Designing an antibody Fv against a CYTH domain-containing protein

The target is a CYTH domain-containing protein from Flavobacteriaceae: MKFNWISEKEIDDSLKKFCIDLEYHLRPRITRFLMERLELECEGDFSSFYFDVDLTSEKLRIGPKTPLSLTQKIIFDFQSEFGTFTFPQPKPSI

The starting Fv, numbered sequentially along each chain, is: VH: QVQLVQSGAEVKKPGASVKVSCKAFGYTFTNHYLHWVRQAPGQGLEWVGWIDPYDGETNYAQKFQGRVTMTRDTSISTAYMELSRLRSDDTAVYYCARQNNVLLILRIWGQGTMVTVSS VL: DIQMTQSPSSVSASVGDRVTIACRASESISAFLNWYQQRPGKAPQLLIYAAVFLASGVPSRFSGSGSGTDFTLTINSLQPEDFATYYCQQAYSSTRTFGGGTKLEIK

Predicted complex (target, then binder):
């Protein structure tokens, strides 16, 4: 699987290291999600998956290069688990 | 929709133990680390530890090693923090907070549980 | 555990002022630095993540800068609702650490 990092701010050496380290934590979580849902279809090979991590908007999305047939099988569950970082809306409701 | 609801206030004597609960709503409980953060009256935030509800793995601040135990019951989407050998300086509001599983941030917080330790 | 040192511990300022709050880590934490706002009687709320990114819904008068060990939160054109305590927090190590907090009082 491959990650595309999106930012309005320039990704300097420090932020690049942040992205690399964050990807290290994120890969096992996404791999587990995919294994639970697509193990048989992909035979454990998730190299066809692309993910867009938008640091400016706080969003993780399945990238458009991912085969649509695979995206369609998981998109609802993926959006529920990873899709927005901002559940609930940014202002707390407590 | 997504929220964390904590157990009610506790009053304890020195030397006792307290167990605070945190029930998760509106998301898959096992997909996000839960953190515990405390705040003594008039003081700052102090990180206590986290638990991965998926497998029960924990990590604690060095200050709390040997006194804190974090557990969960996945059947009721509930995490627990137990603090033993209580002393007066453990008096604090105890928060649970859900880690975002992408950015490692604490965005969703419980309402807090006041634990008072007095003789 | 990585120590986080915040300064000042409190600041008093007027509406419209610029306020700068510093946070220093005992070792490099890359950009794994978050800022939280806590209003009296409320749970903390995320303001800034990865040192420089505004959380959704946070006003643009807030900004973060720094990397490695030295970080800064800046509030431009202070508003009455910014009366709160601000905490930095490192997320680099497997443990987490909050700074001691900075109480912002509006004159």
């Amino acid at each position: 699987m491959k990650f595309n990092w999106i930012s309005e701010k320039e990704i300097d050496d420090s932020l690049k290291k942040f992205c690399i380290d964050l990807e290290y934590h994120l890969r096992p979580r996404i791999t587990r999600f995919l294994m639970e849902r697509l193990e048989l279809e992909c035979e454990g090979d998730f190299s066809s998956f692309y993910f867009d991590v938008d640091l400016t908007s706080e969003k993780l999305r399945i990238g458009p290069k991912t085969p649509l047939s695979l995206t369609q099988k998981i998109i609802f569950d993926f959006q529920s688990e990873f899709g927005t970082f901002t559940f609930p809306q940014p202002k707390p409701s407590i | 929709q997504v929220q964390l609801v904590q157990s009610g206030a506790e009053v304890k004597k020195p030397g006792a133990s307290v167990k605070v609960s945190c029930k998760a709503f509106g998301y898959t409980f096992t997909n996000h680390y839960l953190h515990w953060v405390r705040q003594a009256p008039g003081q700052g935030l102090e990180w206590v530890g986290w638990i991965d509800p998926y497998d029960g793995e924990t990590n604690y601040a060095q200050k709390f090693q040997g006194r804190v135990t974090m557990t969960r019951d996945t059947s009721i989407s509930t995490a627990y923090m137990e603090l033993s050998r209580l002393r007066s300086d453990d008096t604090a509001v105890y928060y649970c907070a859900r880690q975002n599983n992408v950015l490692l941030i604490l965005r969703i917080w419980g309402q807090g549980t006041m634990v008072t330790v007095s003789s | 555990d990585i120590q986080m040192t915040q300064s000042p511990s409190s600041v008093s300022a007027s509406v419209g002022d610029r306020v700068t709050i510093a946070c220093r880590a005992s070792e490099s934490i890359s950009a794994f630095l978050n800022w939280y706002q806590q209003r009296p009687g409320k749970a903390p709320q995320l303001l800034i993540y990865a040192a420089v990114f505004l959380a959704s819904g946070v006003p643009s008068r807030f900004s973060g800068s720094g990397s490695g060990t030295d970080f800064t939160l800046t509030i431009n054109s202070l508003q009455p609702e910014d009366f709160a305590t601000y905490y930095c927090q490192q997320a680099y190590s497997s443990t987490r650490t909050f700074g001691g907090g900075t109480k912002l009082e509006i004159k």

All structures and binding outcomes here are computed predictions rather than measurements.

1. The first replacement is V to D at position 52 of VL, in CDR-L2, where valine touches target K9. Predicted binding is reduced, so the starting Fv remains the working design. The mutant cannot be placed reliably on the target, so contacts do not explain why an acid near a lysine fails to help.

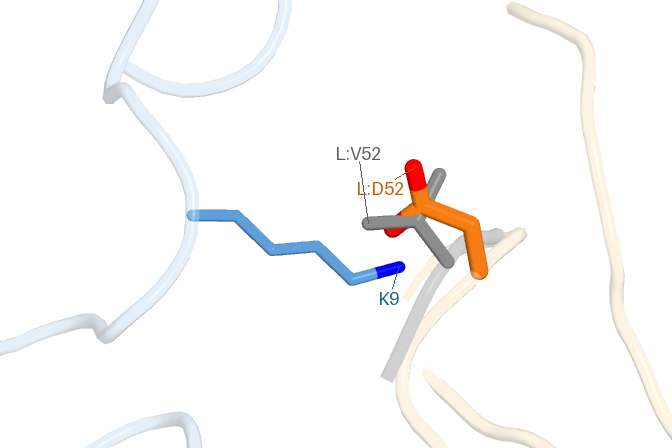
VL V to D at position 52 is shown with target K9, with the old side chain gray, the new one orange and the target blue. In every panel, a dashed line is a polar contact in that particular model; the text goes by what most predictions agree on, which may be fewer bonds.

2. In CDR-L1, VL A31 rests against target F18, and the replacement is A to Y at position 31. This mutant is a poorer predicted binder and is dropped. Its placement is uncertain, so crowding by the large ring is only a possible cause.

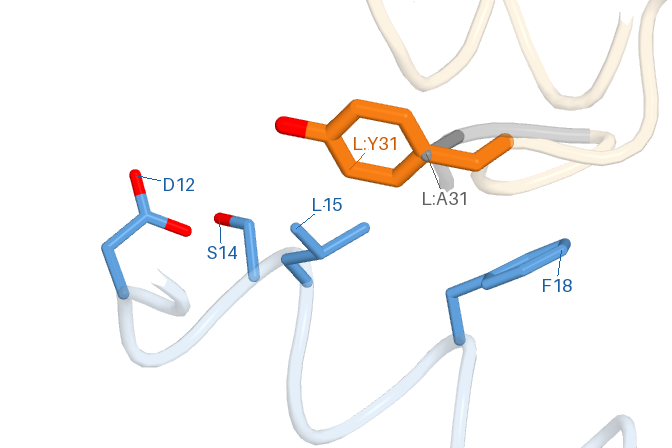
VL A to Y at position 31, with target D12, S14, L15 and F18.

3. The neighbouring serine touches target K17, and this mutant carries S to D at position 30 of VL. The replacement is predicted to weaken binding, and serine stays. No dependable model of the complex emerges to show why.

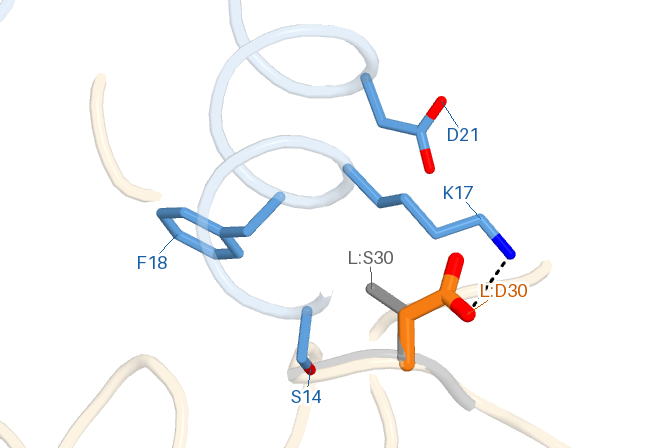
VL S to D at position 30, with target S14, K17, F18 and D21.

4. In CDR-H3, L to F at position 103 of VH replaces a leucine that contacts target E58. Predicted binding is greatly improved, and the mutant becomes the working design. Phenylalanine keeps that contact and also reaches target V53, L55 and K59. Its broad ring probably covers nonpolar surface along these strands and their connecting loop that leucine leaves exposed.

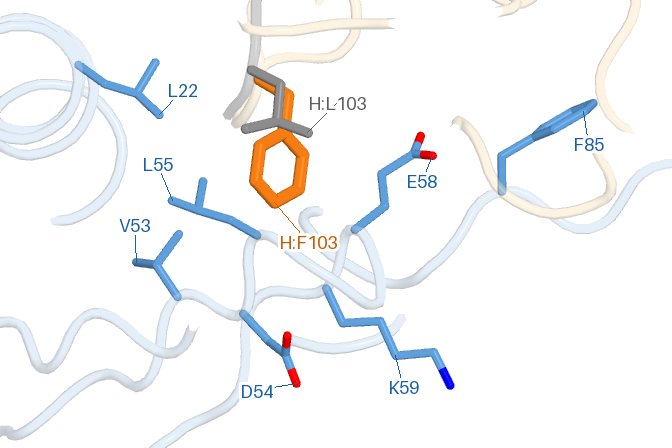
VH L to F at position 103, with target L22, V53, D54, L55, E58, K59 and F85.

5. VL S56, in CDR-L2, hydrogen bonds through its backbone to target E58. With S to R at position 56, predicted binding is essentially unchanged, and serine is retained. Arginine preserves the bond, adds one to the backbone of target E58 and touches target T84. The cost of ordering a long, flexible side chain may cancel these gains.

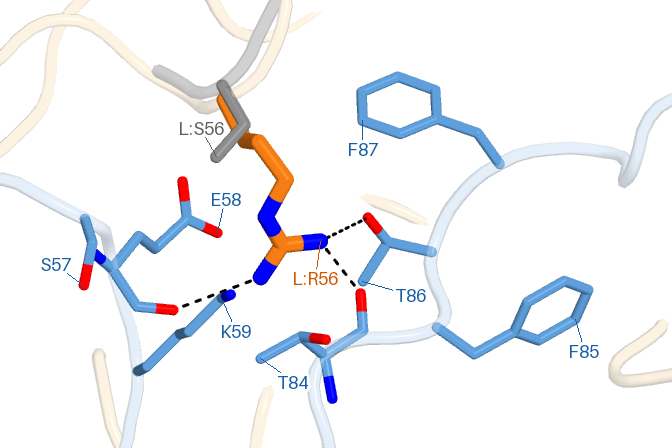
VL S to R at position 56, with target S57, E58, K59 and T84 to F87.

6. The replacement A to L at position 31 of VL again alters the alanine beside target F18. The mutant is a better predicted binder and is carried forward. Leucine lies against target S14, L15 and F18, suggesting that it fills space along this helix that alanine cannot reach, without the rigid bulk of tyrosine.

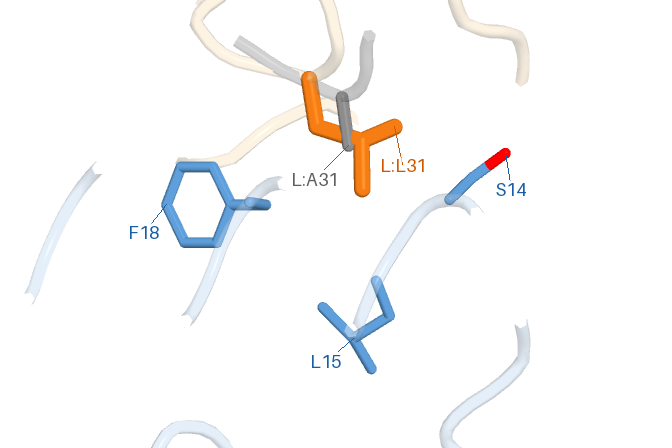
VL A to L at position 31, with target S14, L15 and F18.

7. In CDR-L2, VL F53 sits among target S7, K9, L15 and L55. Making F to M at position 53 reduces predicted binding, so phenylalanine stays. Of those partners, methionine keeps only L55, although VH N101 gains contact with target R29. A flat ring seems to span this patch better than a narrow chain.

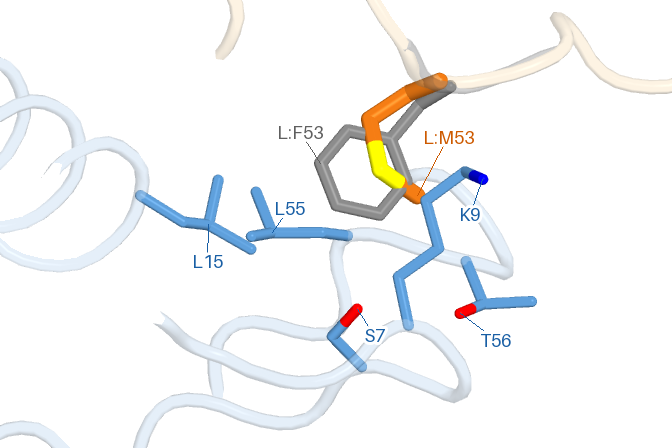
VL F to M at position 53, with target S7, K9, L15, L55 and T56.

8. In CDR-H2, Y to E at position 54 of VH replaces a tyrosine that leans on target R32 and hydrogen bonds to target E36. This is predicted to weaken binding and is not kept. The glutamate ends up near target E36, so repulsion between like charges probably compounds the loss of the ring.

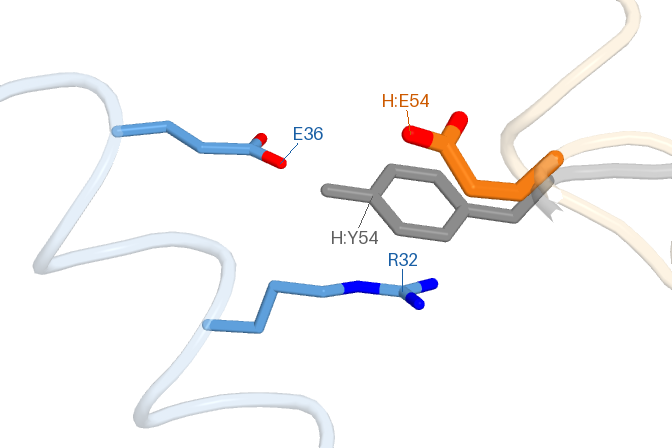
VH Y to E at position 54, with target R32 and E36.

9. VH L104, in CDR-H3, contacts target L22 and H25, and the replacement is L to Y at position 104. Predicted binding is sharply reduced, and leucine remains. Tyrosine touches the same residues, but the surroundings shift. VH F103 gains target L22 and VL Y49 bonds to the backbone of target E58, while VH V102, VH F103 and VL F53 lose target F82, K59 and S7, respectively. The larger side chain may disturb how the whole Fv sits.

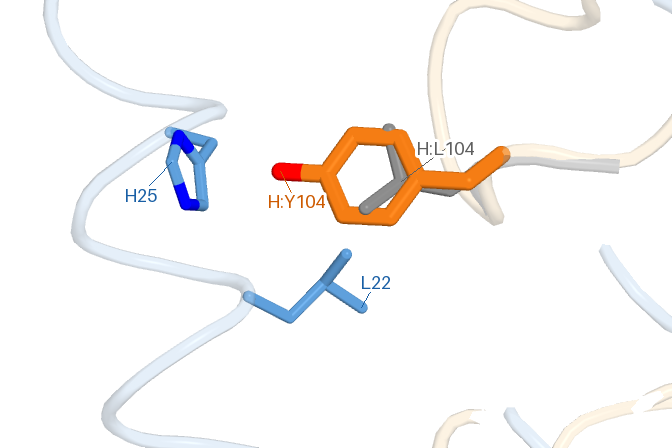
VH L to Y at position 104, with target L22 and H25.

10. At the base of CDR-H3, R to H at position 98 of VH alters a residue with no lasting target contact. Predicted binding is about the same, so the working design keeps arginine. Histidine meets target F85, and VH N101 gains target R29, but these contacts apparently bring little net benefit.

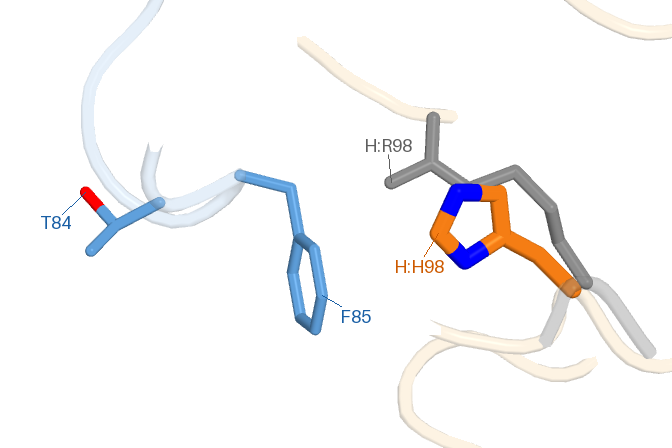
VH R to H at position 98, with target T84 and F85.

11. In the working design, VH N101 of CDR-H3 only grazes target R29. The replacement N to Q at position 101 is predicted to strengthen binding and is adopted. Glutamine settles against target R29, probably because its extra methylene extends its reach while preserving a neutral, polar amide.

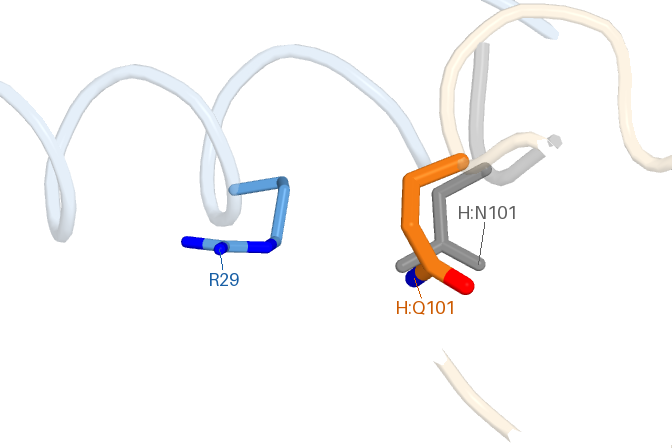
VH N to Q at position 101, with target R29.

12. In CDR-L3, S to G at position 93 of VL removes a side chain that has no consistent target partner. Predicted binding is effectively unchanged, and serine stays. Glycine also lacks a partner, as expected of a position outside the interface. VH I108 loses contact with target F85 at no evident cost.

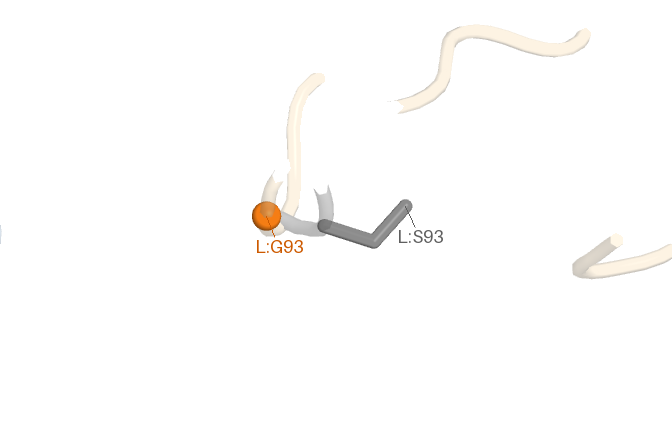
VL S to G at position 93, with no target residue near enough to draw.

13. VH R107, in CDR-H3, forms a salt bridge with target E58. With R to Y at position 107, the mutant is a much poorer predicted binder and is discarded. Tyrosine lies against target F85 and T86, and VL L31 picks up target S14. However, the salt bridge disappears, as do the contacts of VH I108 with target F85, VL Y49 with the side of target L55, and VL S56 with the backbone of target S57. The charge pair likely anchors this region in a way that added packing cannot.

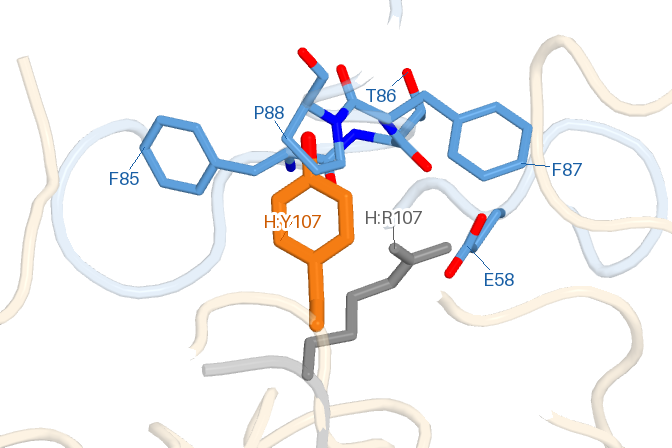
VH R to Y at position 107, with target E58, F85, T86, F87 and P88.

14. The replacement F to L at position 103 of VH restores the starting residue where phenylalanine touches target V53, L55, E58 and K59. Predicted binding is greatly reduced, so phenylalanine is retained. Leucine reaches only target E58. VL F53 gains target T56, but VH I108 loses target F85 and VL S56 loses its bond to target S57. This mirrors mutant 4 and supports the inference that the ring's coverage matters.

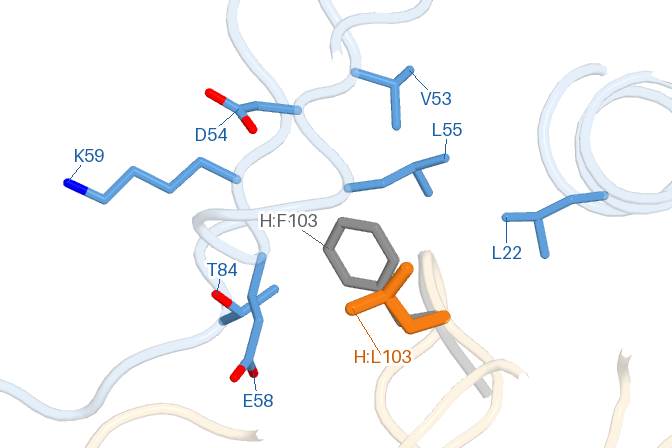
VH F to L at position 103, with target L22, V53, D54, L55, E58, K59 and T84.

15. VL L31 now contacts target L15 and F18, and the replacement is L to I at position 31. It is predicted to weaken binding severely, and leucine stays. Isoleucine touches target S14, L15 and F18, while VL F32 loses target L22. These modest differences hardly explain so large an effect, though branching next to the backbone may displace the neighbouring ring.

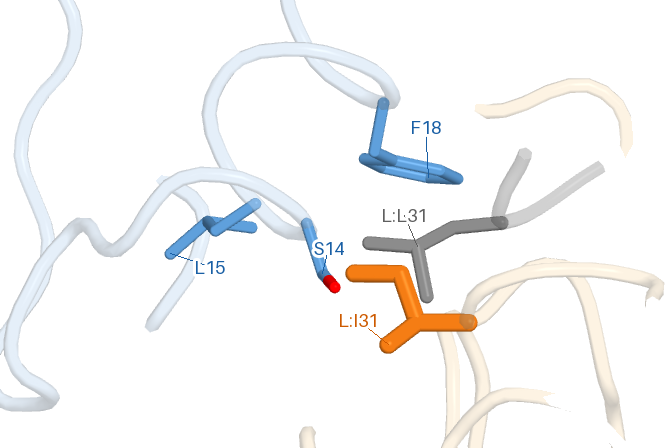
VL L to I at position 31, with target S14, L15 and F18.

16. Framework residue VL Y49 hydrogen bonds to the backbone of target L55 and rests against target L55 and E58. With Y to E at position 49, predicted binding is strongly reduced, and tyrosine is kept. The complex cannot be modelled with confidence, but losing the ring and placing an acid near target E58 are plausible causes.

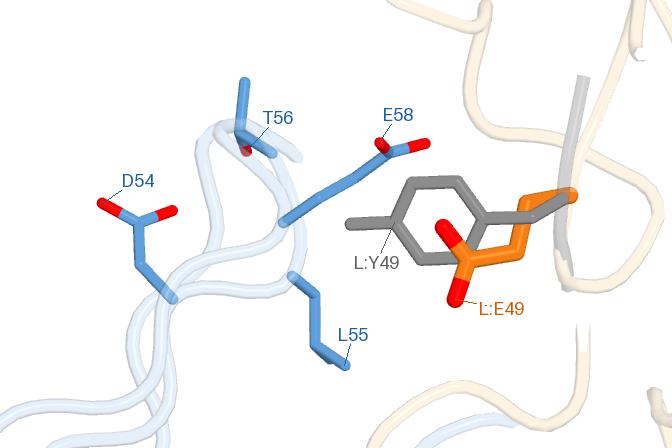
VL Y to E at position 49, with target D54, L55, T56 and E58.

The best design overall is mutant 11, which combines L to F at position 103 and N to Q at position 101 of VH with A to L at position 31 of VL. It is a far better predicted binder than the starting Fv, and its interface is modelled with confidence.

Its sequence is: VH: QVQLVQSGAEVKKPGASVKVSCKAFGYTFTNHYLHWVRQAPGQGLEWVGWIDPYDGETNYAQKFQGRVTMTRDTSISTAYMELSRLRSDDTAVYYCARQNQVFLILRIWGQGTMVTVSS VL: DIQMTQSPSSVSASVGDRVTIACRASESISLFLNWYQQRPGKAPQLLIYAAVFLASGVPSRFSGSGSGTDFTLTINSLQPEDFATYYCQQAYSSTRTFGGGTKLEIK

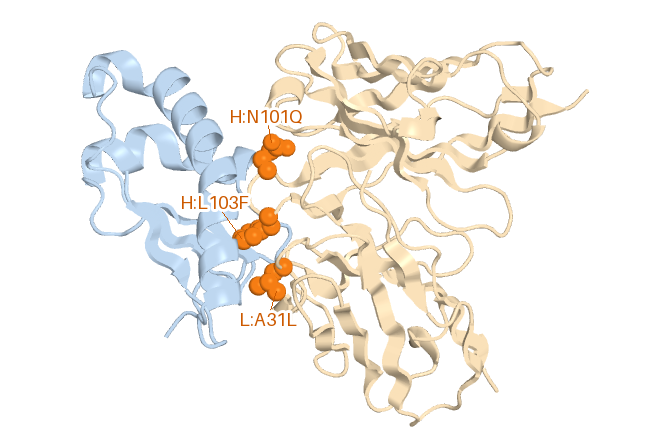
The final complex shows the target in pale blue, the binder in pale orange and the side chains that differ from the start as orange spheres.

Against this target, the predictions favor closely fitted nonpolar side chains supported by specific polar contacts. In VH, they favor phenylalanine at 103 over the target's V53 to K59 segment, leucine at 104 against target L22, glutamine at 101 beside target R29, tyrosine at 54 beside target R32, and arginine at 107 paired with target E58. In VL, they favor leucine at 31 against target L15 and F18, with tyrosine at 49 and phenylalanine at 53 around target L55.

The replacements tried at VL 56, VL 93 and VH 98 make little predicted difference. The predictions argue against acids at VL 30, 49 and 52 or VH 54, tyrosine at VL 31 or VH 104, isoleucine at VL 31, and giving up either the favored aromatic rings or the salt bridge to target E58.